Designing a minibinder for the KH-like domain of Der

An exposed strand surface poses a mixed chemical problem: a partner must cover its aromatic and aliphatic side chains while compensating nearby polar groups for the water they lose. The KH-like domain of the GTPase Der from Gloeobacter violaceus presented such a site, bordered by lysines and arginines, to a 92-residue minibinder. All structures and binding effects here were computed and would need experimental confirmation.

Target sequence: RRVSTSVLNEALQDALLWRSPPASRQGRQGKVYYATQIATNPPTFVLFVNDTKLFKEGYRRYLEGQFRGSLGFEGSPVRFIFRGKP

Starting binder: SEEEEEKESYRIFLRFLLEYVEAIFEKFEKGEFVPSDIDYEFVEEMIDDEELREKFMKLFELIEKGKDGYEEVREEVEKIKEYLRRMLEELQ

Computed backbone of the complex, before any changes:
Amino acid sequence: RRVSTSVLNEALQDALLWRSPPASRQGRQGKVYYATQIATNPPTFVLFVNDTKLFKEGYRRYLEGQFRGSLGFEGSPVRFIFRGKP
Amino acid sequence: SEEEEEKESYRIFLRFLLEYVEAIFEKFEKGEFVPSDIDYEFVEEMIDDEELREKFMKLFELIEKGKDGYEEVREEVEKIKEYLRRMLEELQ
Repeated sequence: RRVSTSVLNEALQDALLWRSPPASRQGRQGKVYYATQIATNPPTFVLFVNDTKLFKEGYRRYLEGQFRGSLGFEGSPVRFIFRGKP
Repeated sequence: SEEEEEKESYRIFLRFLLEYVEAIFEKFEKGEFVPSDIDYEFVEEMIDDEELREKFMKLFELIEKGKDGYEEVREEVEKIKEYLRRMLEELQ
């Protein structure tokens, strides 16, 4: 199943408004800029972030849960990949 | 290998940038993209290639002209797309 980029990024923005990403100990705020889907079997989403080290397991699970709920993937095998600066 | 994974990651990012710039232009043509929609932080933080970054900054400057800069915006979008396509070819 493929989700449009606009729908995906609406879900992303909603999740970010509800719970902001963590900041580093030096105060750098975590940012998730955009999400895009790169595969469908299983559905695989890439989230572009400023620093992958700021996105620990707890916040990653939060975002993944929000995406599953918002996009209709509850209980489905879905992959989420966090990518920093290339 | 790790090198191949990094190249695939970069290809994914460059393909996203093609979609990104096309979406900006589509909204600009409809009068739905305003200067406050410009994500300067994304471009400054995530685009490592200096020439590509400069092209995006020029695009944003031209967008601030509004409809008076339409042809210039269209031309810069095409330059960005061509540059991205060449970068993708180099990763083959």

Initially, the binder's first helix laid I12, F13, F16 and Y20 across the target's Y34, T36, I38, F48 and P86. Its second helix gathered E41, F42 and M46 around target Y33. Each candidate was made from the best design so far, called the parent sequence, and compared with it. Residues belong to the binder unless marked as the target's.

The first candidate combined Y20W and E41G, and in predicted binding it was a large step backward. Y20 had rested against target Y34, while E41 had formed a salt bridge with target K31 and a hydrogen bond with target Y33. Glycine could supply neither, and tryptophan needed more room, but no reliable complex emerged to show which mattered.

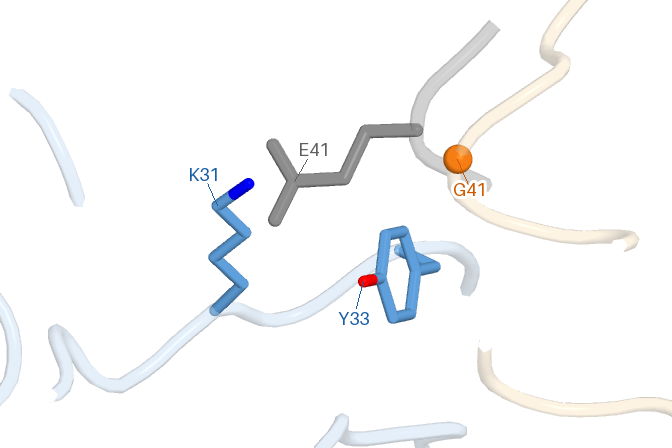
E41G beside target K31 and Y33, with the old side chain in gray, the new in orange and target residues in blue. Here and below, any dashes link polar atoms that lie close in one sampled model; the text goes by what most predictions agree on, which may be fewer bonds.

With D39N, in the loop before the second helix, the complex was predicted to be more stable. Aspartate had hydrogen-bonded to target Y34, whereas the neutral asparagine only grazed target Y33 and Y34, so the contacts did not explain the gain. D39N entered the parent sequence.

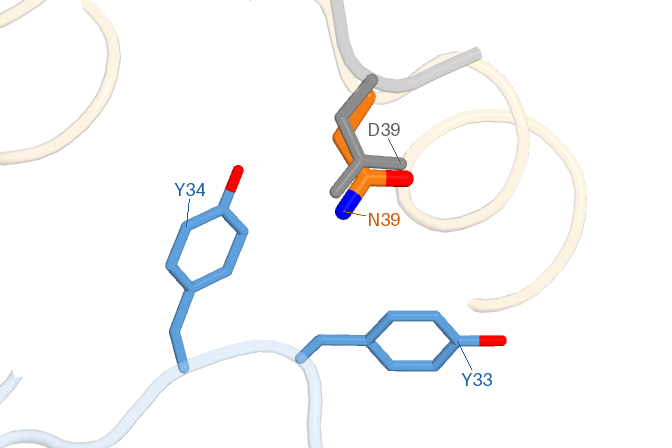
D39N near target Y33 and Y34.

Introducing S9E, Y10M and the reversal N39D gave the target an essentially unchanged partner in the prediction. In the first helix, position 9 traded a hydrogen bond with target R83 for a salt bridge, and M10 reached target P86, which Y10 no longer touched steadily. Loop residue D48 also paired with target K85. Undoing D39N may have offset these contacts, and the parent sequence stayed.

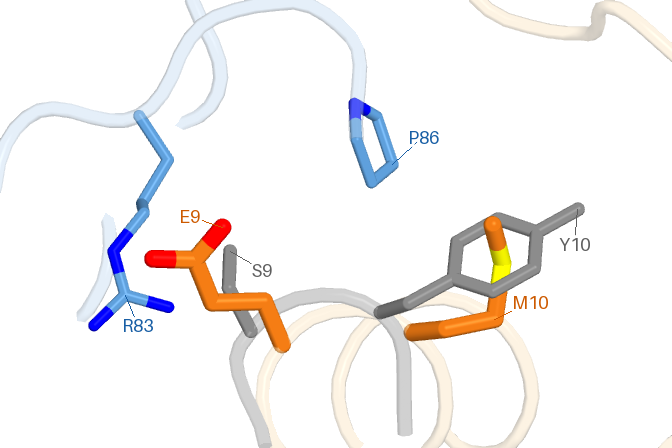
S9E and Y10M with target R83 and P86.

E45D, in the second helix, was neither a gain nor a loss in computed binding. The shorter acid gave up a salt bridge with target K85 and instead lay against target Y33, hydrogen-bonding to it. The exchange was apparently even, and the swap was not kept.

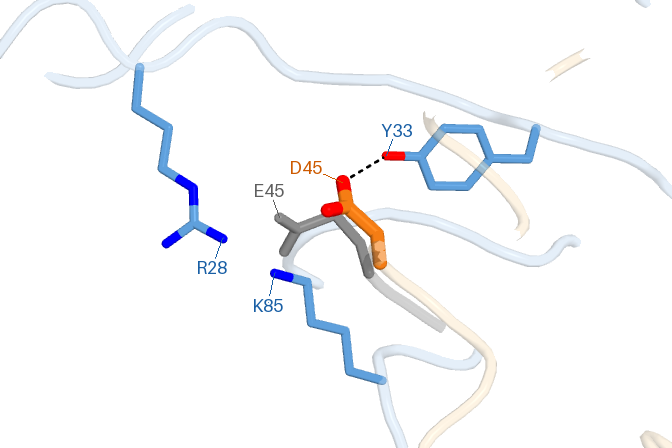
E45D among target R28, Y33 and K85.

Once the binder acquired S9G, N39D and E41W, the complex was expected to be far less stable, and its arrangement became uncertain. The swaps removed the hydroxyl that had bonded to target R83 and the acid paired with target K31, besides reversing D39N. Glycine also tends to loosen helices, so several causes were plausible.

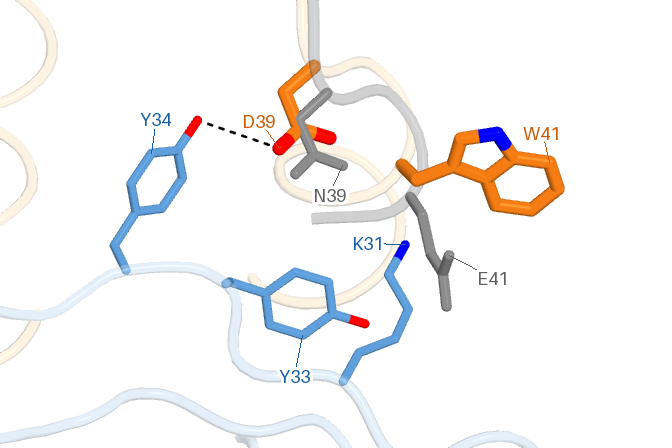
E41W and N39D near target K31, Y33 and Y34.

I12S with F16L, both in the first helix, made a much looser predicted partner. I12 had covered target I38, but serine hydrogen-bonded to target R83 instead. F16 had spanned target Y34, T36 and F48, of which leucine retained only F48. Lost nonpolar coverage probably outweighed the new polar contact, and F42 also slipped off target Y34.

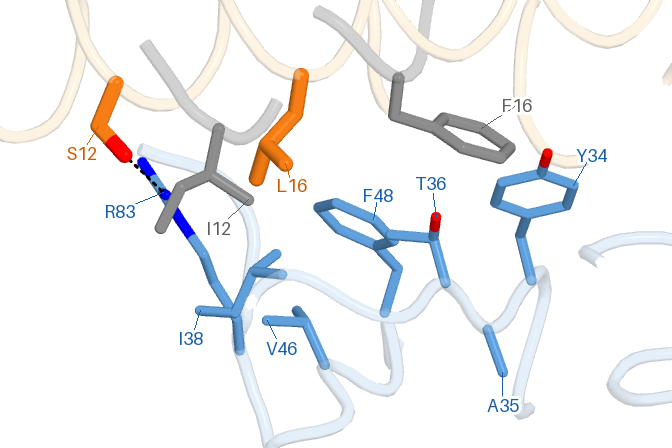
F16L and I12S with target Y34, T36, I38, F48 and R83.

M46V alone was a major setback for modelled binding, leaving no dependable placement on the target. From the second helix, methionine had extended to target Y33, G84 and K85. Valine is shorter, branches next to the backbone and suits helices less well, so this position probably needed methionine's flexible reach.

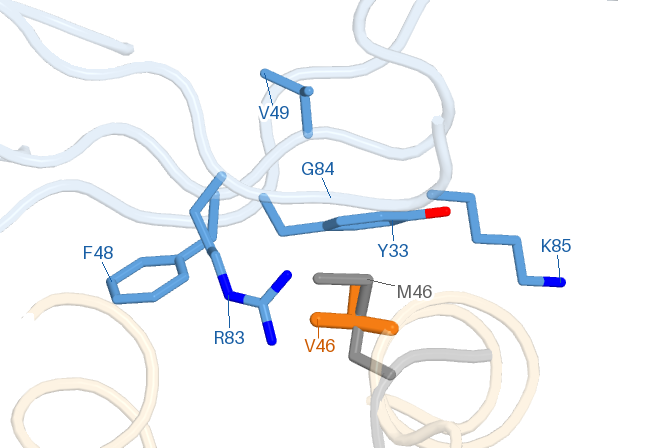
M46V facing target Y33, F48, G84 and K85.

With Y20R and M46A, the computed complex was much less stable and had no well-defined geometry. Y20 had both leaned on and hydrogen-bonded to target Y34, and arginine put a charge in its place. Alanine shortened position 46 even further than valine had, which fitted a need for reach, although the two effects could not be separated.

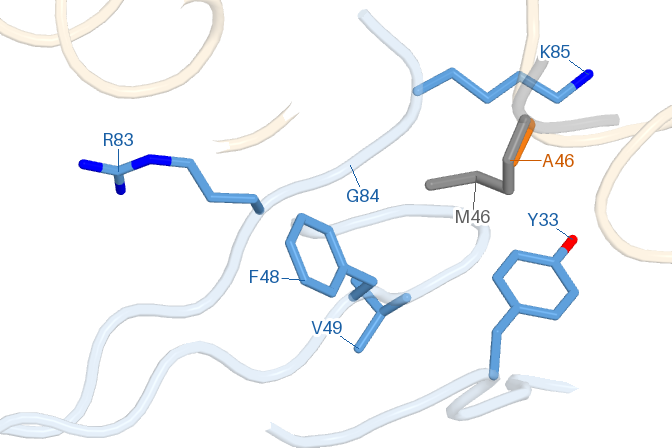
M46A facing target Y33, F48, G84 and K85.

Building S9Y, F13Q and E19A into the first helix was predicted to give a far looser partner, one that could not be placed confidently. In the parent sequence, S9 and E19 had hydrogen-bonded to target R83 and T5 respectively, and F13 had met target F48. Replacing that aromatic contact with a polar amide was one possible cost among several.

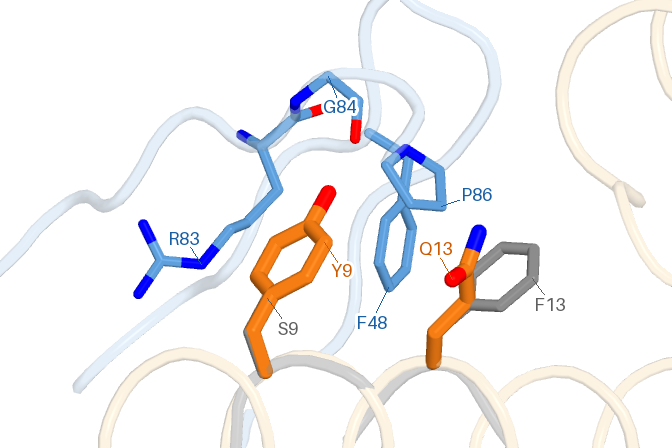
S9Y and F13Q overlaid on the parent sequence's pose, near target F48, R83 and P86.

The combination of F16L, E41I and E45Q fell far behind the parent sequence in predicted binding. No trustworthy structure resulted, but the swaps removed the ring lying over target Y34, T36 and F48, along with the acids paired with target K31 and K85. Poorer charge matching may have contributed.

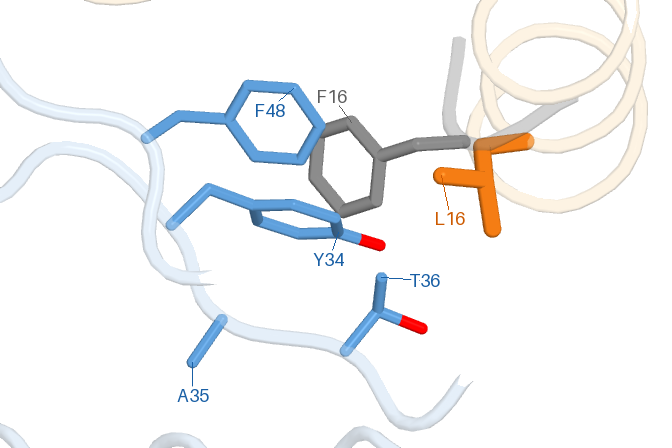
F16L beside target Y34, T36 and F48.

Given F16Y and Y20Q, the complex was expected to be much less stable, with no convincing bound arrangement. Both swaps added polarity near target Y34. The extra hydroxyl may have crowded the surface, or glutamine may have covered the target's ring poorly. The parent sequence still carried only D39N.

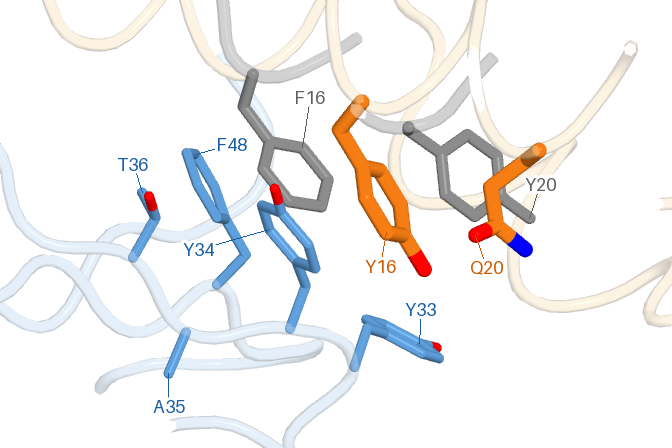
F16Y and Y20Q against target Y34, T36 and F48.

Pairing Y10M with E45D offered the target a tighter predicted partner. M10 settled on target P86 where tyrosine had lacked steady contact. Position 45 left target K85 for target Y33, which lost its hydrogen bond to E41, while D48 took up the lysine. Since E45D alone had been neutral, methionine appeared to help, at least in this company. Both swaps joined the parent sequence.

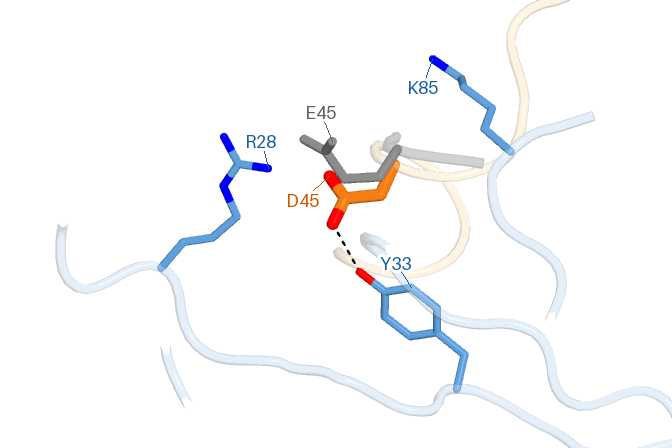
E45D with target R28, Y33 and K85.

F13L with F42Q was a large step backward in computed binding, and the binder found no reliable position. F13 had lain against target F48 and P86, and F42 against target Y33 and Y34. Taking a broad aromatic face from each helix probably weakened the packing, though neither swap was tested alone.

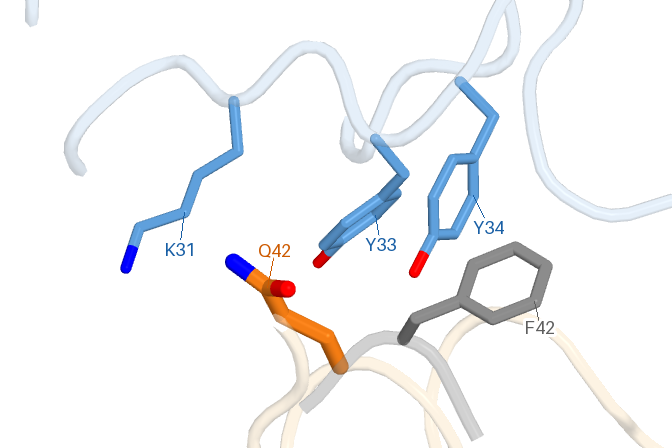
F42Q overlaid on the parent sequence's pose, near target K31, Y33 and Y34.

When the binder acquired F16L, E19K and D45A, the modelled complex became far less stable. Leucine touched target I38 and F48 but abandoned target Y34 and T36, and alanine could not keep the hydrogen bond to target Y33. Position 19 lost its bond to target T5 and brought a positive charge close to target R2, a likely source of repulsion.

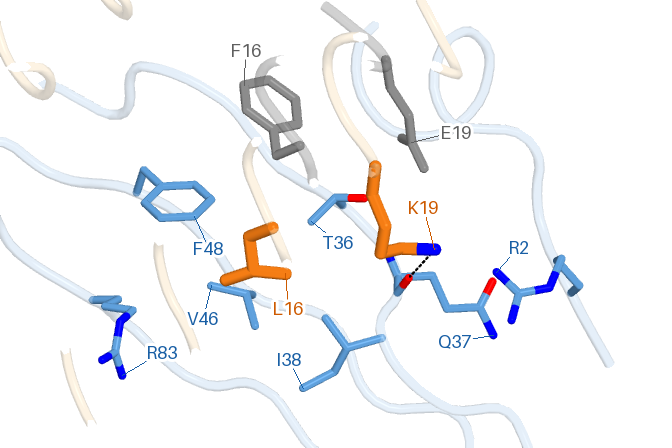
F16L and E19K with target R2, T36, I38 and F48.

F16S, Y20I and E41D together were predicted to make a tighter partner. Serine still touched target T36 and F48 and added a hydrogen bond to the threonine. Isoleucine gave up tyrosine's hydrogen bond but covered target Y34 and T36, while D41 preserved the salt bridge with target K31. A23 newly met target T5 and S6, suggesting that smaller side chains let the first helix settle closer. No swap could be credited alone, and all three were carried forward.

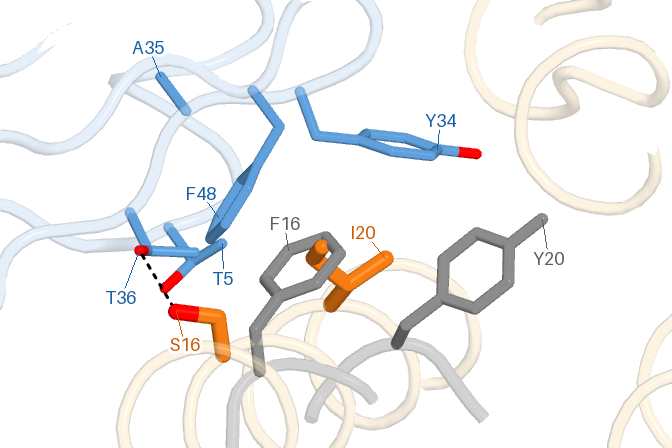
F16S and Y20I near target T5, Y34, T36 and F48.

M57F and K65R, in the third helix, brought neither gain nor loss in predicted binding. Neither position made steady contact with the target before or after, which probably explained the indifference. The parent sequence was retained.

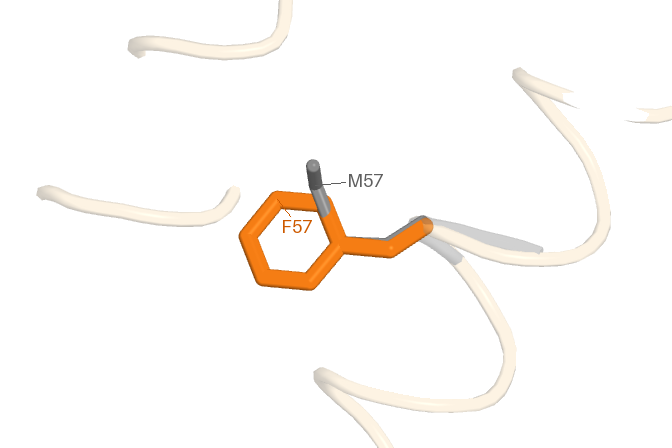
M57F, with no target residue close enough to be drawn.

The best design therefore carried Y10M, F16S, Y20I, D39N, E41D and E45D. It was predicted to bind far better than the starting binder, through a confidently modelled interface.

Final binder: SEEEEEKESMRIFLRSLLEIVEAIFEKFEKGEFVPSDINYDFVEDMIDDEELREKFMKLFELIEKGKDGYEEVREEVEKIKEYLRRMLEELQ

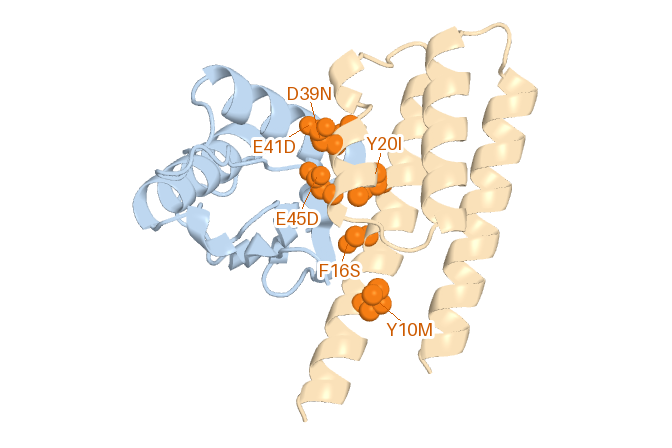
The final complex, with the target in pale blue, the binder in pale orange and side chains changed from the start as orange spheres.

For this target, the predictions favored nonpolar coverage of the strands and adjoining loop: M10 on target P86, I12 on target I38, an aromatic F13 on target F48, and F42 on target Y33 and Y34. The clearest single preference was for long, flexible M46 between target Y33 and K85. Around target T36, a small hydrogen-bonding S16 worked in combination with an aliphatic I20.

At the rim, the predictions favored neutral N39 beside target Y34, E19 bonding to target T5, and acids at 41, 45 and 48 facing target K31 and K85. They argued directly against a short side chain at 46. On the weaker evidence of combined swaps, they also argued against removing the acid at 41, giving up the rings at 13 and 42, using leucine at 16, or placing a positive charge near target R2.